Recognition of a cupin barrel protein by a nanobody

The target was a Cupin 2 conserved barrel domain-containing protein from Mycobacteriales, possibly a single domain of it: MSRLIELWTGDDGQSHYAEREFDIPIQDALRVHATVTPAGGTYEWHTAPHRQYVITLTGTLRFTTRAGDKFVVTPGDVLLAHDTIGGGHRWELIDDQPWTRIYVELPQ

Its site combined strands bearing basic and nonpolar side chains with a neighbouring acidic loop. The starting binder was a 116-residue nanobody: QLQLVESGGGLVQAGGSLRLSCTASGSGGDAGWFRQGPGKEREFVAYILGKDGKQWYADSVKGRFTISRDNAKNTLYLQMNSLKSEDTAVYYCAAESAPDLDYQVWGKGTRVTVSS

Computed backbone of the complex, before any changes:
Amino acid sequence: MSRLIELWTGDDGQSHYAEREFDIPIQDALRVHATVTPAGGTYEWHTAPHRQYVITLTGTLRFTTRAGDKFVVTPGDVLLAHDTIGGGHRWELIDDQPWTRIYVELPQ
Amino acid sequence: QLQLVESGGGLVQAGGSLRLSCTASGSGGDAGWFRQGPGKEREFVAYILGKDGKQWYADSVKGRFTISRDNAKNTLYLQMNSLKSEDTAVYYCAAESAPDLDYQVWGKGTRVTVSS
């Protein structure tokens, strides 16, 4: 079952996440592209570059916010990432799969 | 130095149940179960956070498998119910080794074979 996970910057300047109802409205998108990170990949602290959907096709990741909260993203999950300022997040692959995902860049 | 030892694998008929155990020789944080079927890469099965006990499952096992932890025994469990032939795999536990590392430490694995 696909999940929708929202990741945003709260009033405290920290990234927060919540599972949402799977509801992706009809809306404009700016760009679409796919990226593959080889198995074992990690990425240092960063913020989302813009408001975007990240659709995970393969790979299982642990995301960590700067405040120390953690969540797991699995294949079929959709992440709505718009923590574009503040403490940000990092991620790491936790299985032996590559992370294959589609980015859908949204208007701010 | 974290060391992980799995047990509880074996041969079971489809529809049956098994309980896997993973005993840690040291303190572990976040941990999970992964599996490798014939000709496949190791894939995610279930994961549990050390801090708050939040859990995640692969879609293929949701409702059938349950991850749990007994902190007093430093033991991670996987209860596998309603087993299917596609659950046949070597099952591995993995746990976070150190606070500053992104790497997991892996056990040697325990084989589960589900016959029809």

Residues are numbered sequentially along each chain, not by an antibody scheme, and all edits were to the binder. Nothing was assayed; the structures and all effects on binding were a model's predictions.

On the strands, target R62 and K70 presented positive charge beside the nonpolar F71 and V72. In the loop, target I94 and D95 lay against binder F34, and target D96 formed a salt bridge with binder R42. The starting design served as the first running best.

Mutant 1. W56S replaced a tryptophan at the edge of CDR2 that rested on target F71 and V72. Checked in silico, it looked like a large downgrade and was dropped. The mutant could not be placed reliably on the target, probably because serine was too small and polar to cover that nonpolar patch.

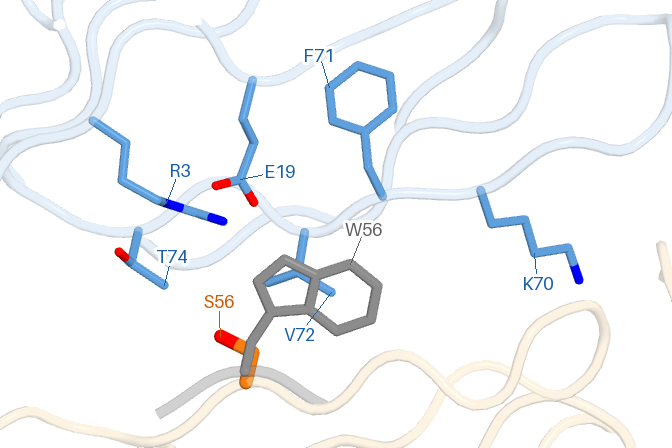
W56S, with the old side chain in gray, the new one in orange, and target residues including F71 and V72 in blue. Only one of the repeated predictions is pictured each time, with dashes for its possible hydrogen bonds; the text follows the consensus of the predictions, so the two can differ.

Mutant 2. Y103K changed a CDR3 tyrosine that had no lasting contact with the target. For this mutant, binding was expected to be far stronger than the running best's, and the edit was kept. The lysine made no lasting contact either, although binder F44 now reached target D95. The effect may have been indirect, as the contacts did not explain its size.

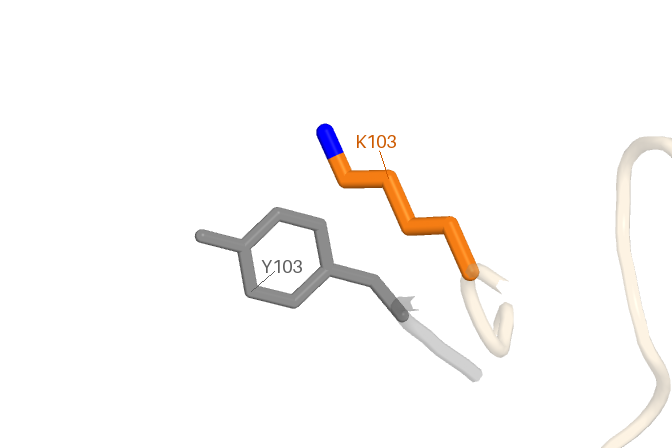
Y103K, with no target residue near enough to be drawn.

Mutant 3. E96L replaced a CDR3 glutamate that formed salt bridges with target R62 and K70. With it in place, predicted binding was far weaker than for the running best, which was retained. No dependable binding geometry emerged. The edit removed negative charge facing the basic patch and supplied none nearby, which probably accounted for the loss.

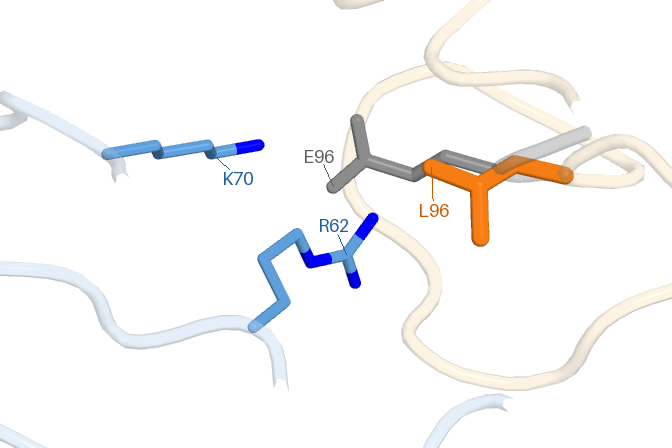
E96L beside target R62 and K70.

Mutant 4. Q55T+E96L changed a CDR2 glutamine with no persistent target contact, together with the glutamate paired with target R62 and K70. Under these edits, modelled binding was much worse, and neither was kept. The arrangement of the complex was again uncertain. The result resembled that of E96L alone, so the lost charge seemed explanation enough.

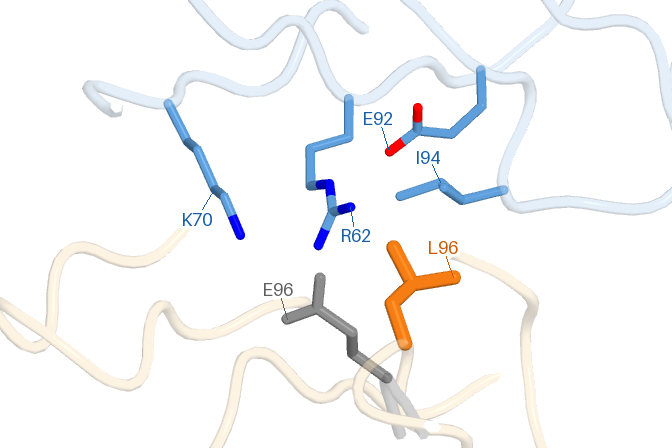
The E96L edit of this pair, with target R62, K70, E92 and I94.

Mutant 5. Q55T alone altered the same unengaged glutamine. In the computed comparison it looked like a wash, and the running best stood. Threonine also found no steady partner, consistent with a side chain that contributed little to recognition.

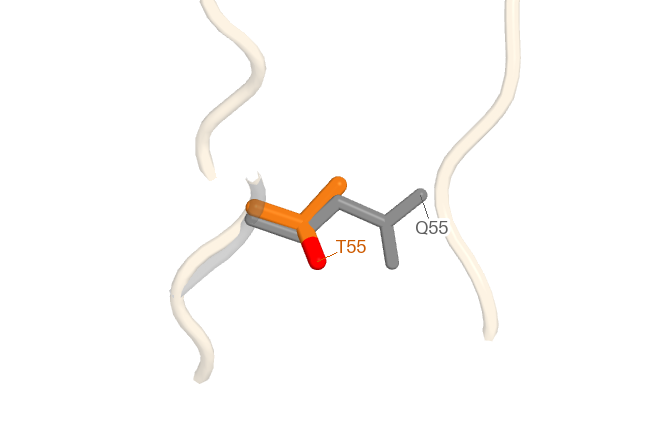
Q55T, with no target residue within drawing distance.

Mutant 6. Q104I replaced a CDR3 glutamine that lay against target I94 and hydrogen-bonded to its backbone. Binding was expected to be far weaker than the running best's, so the glutamine stayed. Isoleucine only grazed target R62 and I94, and binder F44 lost its contact with target D95. A hydrocarbon side chain cannot hydrogen-bond to a backbone, which probably mattered more here than matching the nonpolar character of target I94.

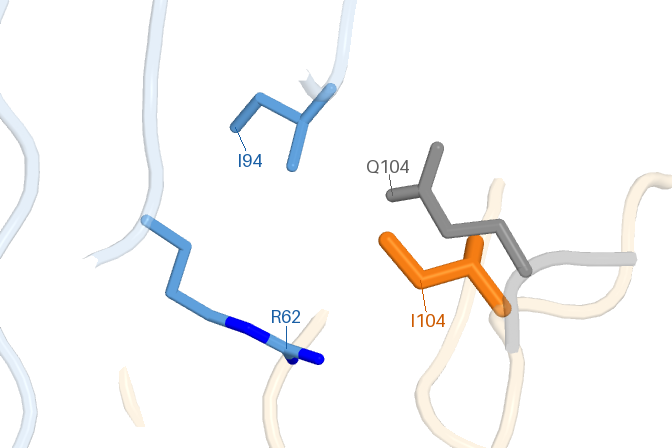
Q104I near target R62 and I94.

Mutant 7. L49I exchanged a CDR2 leucine, which leaned on target K70, for its isomer. With isoleucine in place, predicted binding was stronger than for the running best, and the edit was carried forward alongside Y103K. The new residue met the same lysine. Branching closer to the backbone may have fitted the lysine's aliphatic stem better, but the contacts showed no difference.

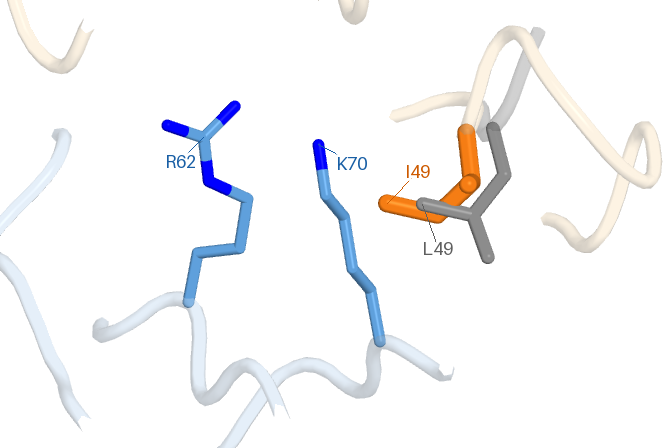
L49I beside target R62 and K70.

Mutant 8. E96L, now on the background containing binder I49, replaced the glutamate that bridged to target R62 and K70. Under this edit, computed binding was much worse, and it was set aside. This time a pose was available, with binder L96 and I49 both lying against target R62. Nonpolar contact with the arginine apparently did not repay the lost salt bridges.

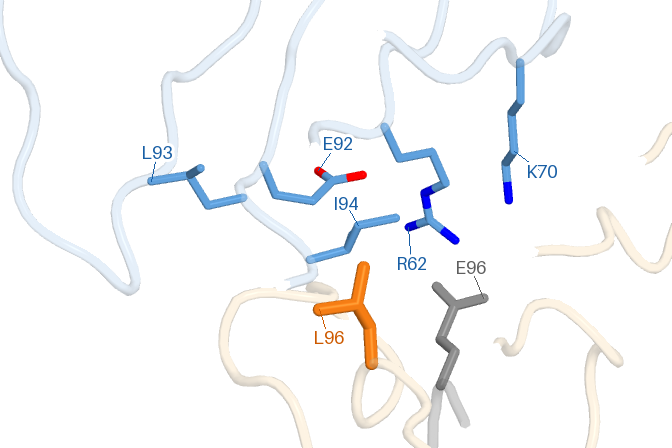
E96L with target R62, K70, E92, L93 and I94.

Mutant 9. Q55T was made on the same background, where the glutamine still lacked a steady target partner. Checked in silico, it made no clear difference and was not adopted. Threonine likewise stayed out of the interface, which presumably explained the tolerance.

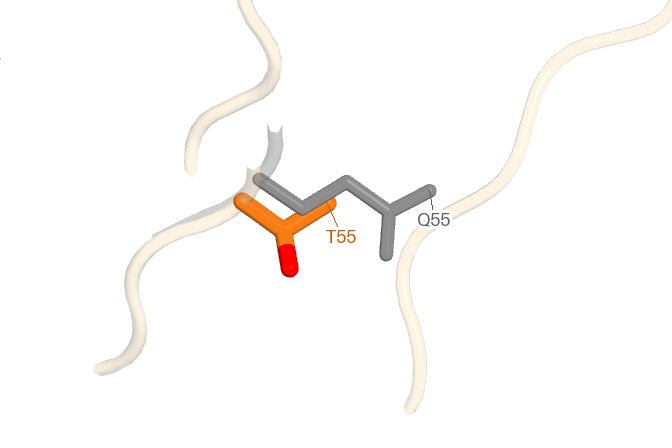
Q55T, with no target residue close enough to appear.

Mutant 10. D30G+L101V removed a CDR1 aspartate salt-bridged to target R62 and K70 and shortened a CDR3 leucine that brushed target R62. For this mutant, expected binding was far weaker than the running best's, and both edits were discarded. The model gave no trustworthy pose. Loss of another acid facing the basic patch was a plausible cause, though the edits were not separated.

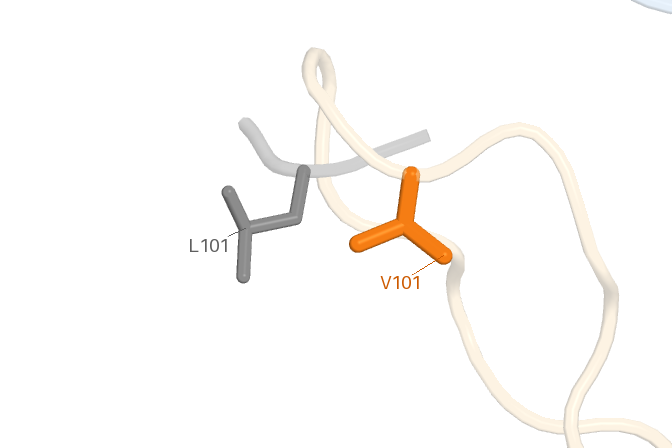
L101V, with the mutant laid onto the earlier design's pose and no target residue near enough to be drawn.

Mutant 11. E96L+L101D replaced the glutamate paired with target R62 and K70, and put an aspartate in place of the leucine that skimmed target R62. With both in place, predicted binding was stronger than for the running best, and the pair was kept. Binder L96 lay against target R62, while binder D101 only lightly met target R62 and R90. New hydrogen bonds ran from the backbones of binder E41, P99 and D100 to target Q97, K70 and R90, respectively, and binder D30 lost its salt bridge to target R62.

Since E96L alone had fared badly on this background, L101D made the difference, although it was never tried by itself. The aspartate formed no salt bridge, but it may have restored negative charge near the basic patch and let CDR3 settle differently.

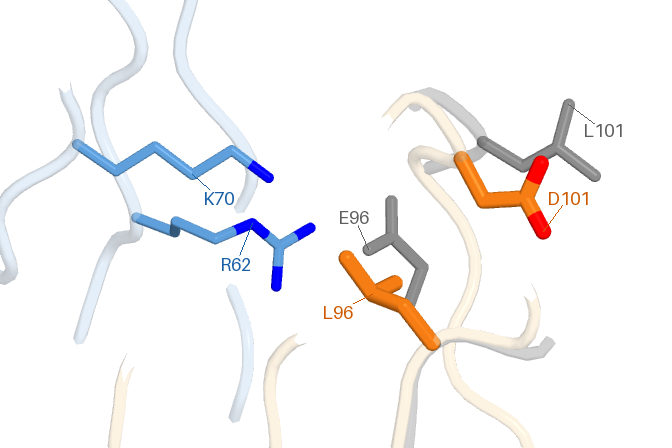
E96L+L101D with target R62 and K70.

Mutant 12. I49V+D101R trimmed the isoleucine resting on target K70 and reversed the charge of the aspartate near target R62 and R90. Under these edits, modelled binding was much worse, and the running best was unchanged. No reliable complex was obtained. Repulsion between the new arginine and those of the target was a likely cause, but the smaller valine could also have contributed.

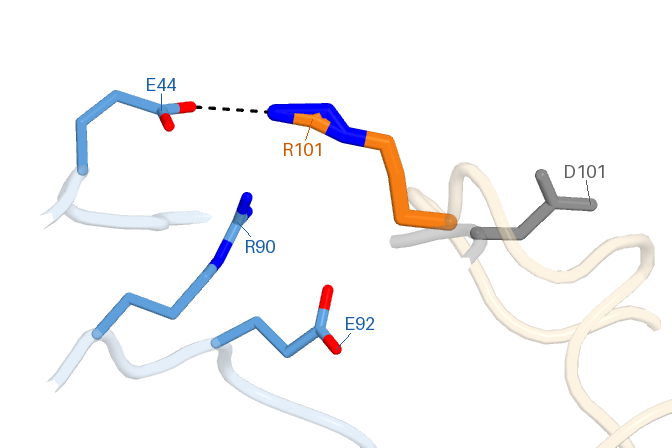
The D101R edit, with target E44, R90 and E92.

Mutant 13. W56Q put glutamine in place of the tryptophan covering target F71 and V72. By computation it looked like a large downgrade, and it was rejected. The binder's placement was unresolved. Glutamine is longer than serine but also polar and without a ring, which suggested that this patch called for a broad nonpolar face.

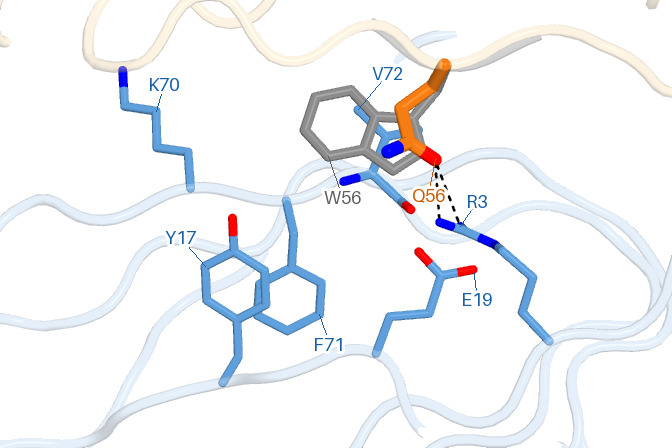
W56Q among target residues including Y17, K70, F71 and V72.

Mutant 14. Y47W+D101F altered a tyrosine at the start of CDR2, which hydrogen-bonded to target R62 and nestled among target R62, V72 and I94, along with the aspartate near target R62 and R90. Binding was expected to be far weaker than the running best's, and neither edit was kept. No convincing pose was found. Tryptophan may have crowded the tyrosine's niche while lacking its hydroxyl, and phenylalanine removed a negative charge; either could have been responsible.

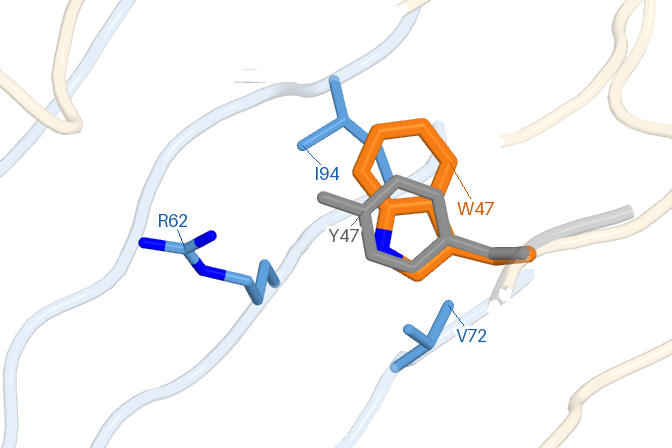
The Y47W edit, with target R62, V72 and I94.

Mutant 15. Y47T+W56F shrank both the tyrosine that met target R62, V72 and I94 and the tryptophan on target F71 and V72. With these in place, predicted binding was far weaker than for the running best, and the pair was dropped. The contacts could not be assigned with confidence. Reducing both side chains around target V72 probably left too little packing, though neither edit could be blamed individually.

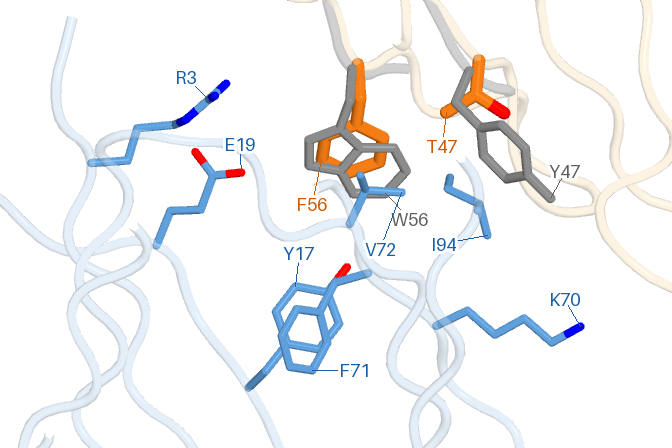
Y47T+W56F laid onto the earlier design's pose, with target residues including F71, V72 and I94.

Mutant 16. W56Y+P99G changed the tryptophan on target F71 and V72 and a CDR3 proline whose backbone hydrogen-bonded to target K70. Under these edits, computed binding was essentially unaffected, and the running best stood. Tyrosine preserved the packing, reached target R3 and hydrogen-bonded to the backbone of target V72, while glycine made no lasting contact. Binder D102 traded its contact with target E92 for a salt bridge to target R90, binder D100 lost its hydrogen bond to that arginine, and binder Q104 no longer lay against target I94. Another aromatic ring thus seemed able to serve at position 56, though gains and losses from the two edits may have cancelled.

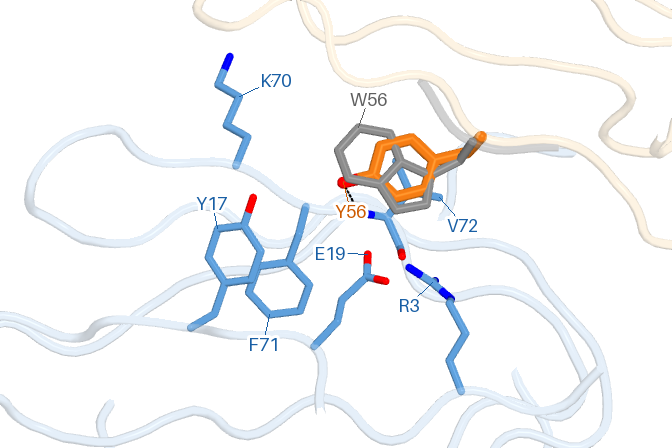
The W56Y edit, with target residues including R3, F71 and V72.

The best design overall was mutant 11, carrying L49I+E96L+L101D+Y103K. It was predicted to bind far better than the start, and its interface was modelled with confidence. Its sequence was: QLQLVESGGGLVQAGGSLRLSCTASGSGGDAGWFRQGPGKEREFVAYIIGKDGKQWYADSVKGRFTISRDNAKNTLYLQMNSLKSEDTAVYYCAALSAPDDDKQVWGKGTRVTVSS

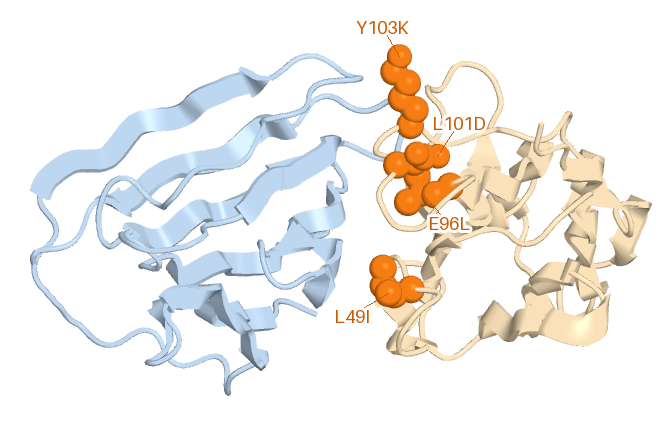
The final complex, with the target in pale blue, the binder in pale orange and the side chains that differ from the start as orange spheres.

The predictions favored aromatic cover for the target's strands: tyrosine at binder position 47, against target R62, V72 and I94, and tryptophan or perhaps tyrosine at 56, over target F71 and V72. They preferred isoleucine to leucine at binder position 49, against target K70, and glutamine to isoleucine at 104, where it hydrogen-bonded to the backbone of target I94. Lysine outperformed tyrosine at binder position 103 without steady contact, whereas glutamine and threonine served equally at 55. Binder F34, E41, R42 and F44 held the target's loop from I94 to Q97 but were never varied.

Near target R62, K70 and R90, the predictions favored negative charge. The better designs kept binder D30 and an acid at either 96 or 101, with L96 and D101 the preferred pairing. The changes to avoid were removing the acid at 96 without a replacement nearby, putting a polar side chain with no ring at 56, and giving up the hydrogen bond at 104. On the less certain evidence of paired edits, it also appeared unwise to replace binder Y47 or D30, or to put a basic or bulky nonpolar residue at 101 once the acid at 96 was gone.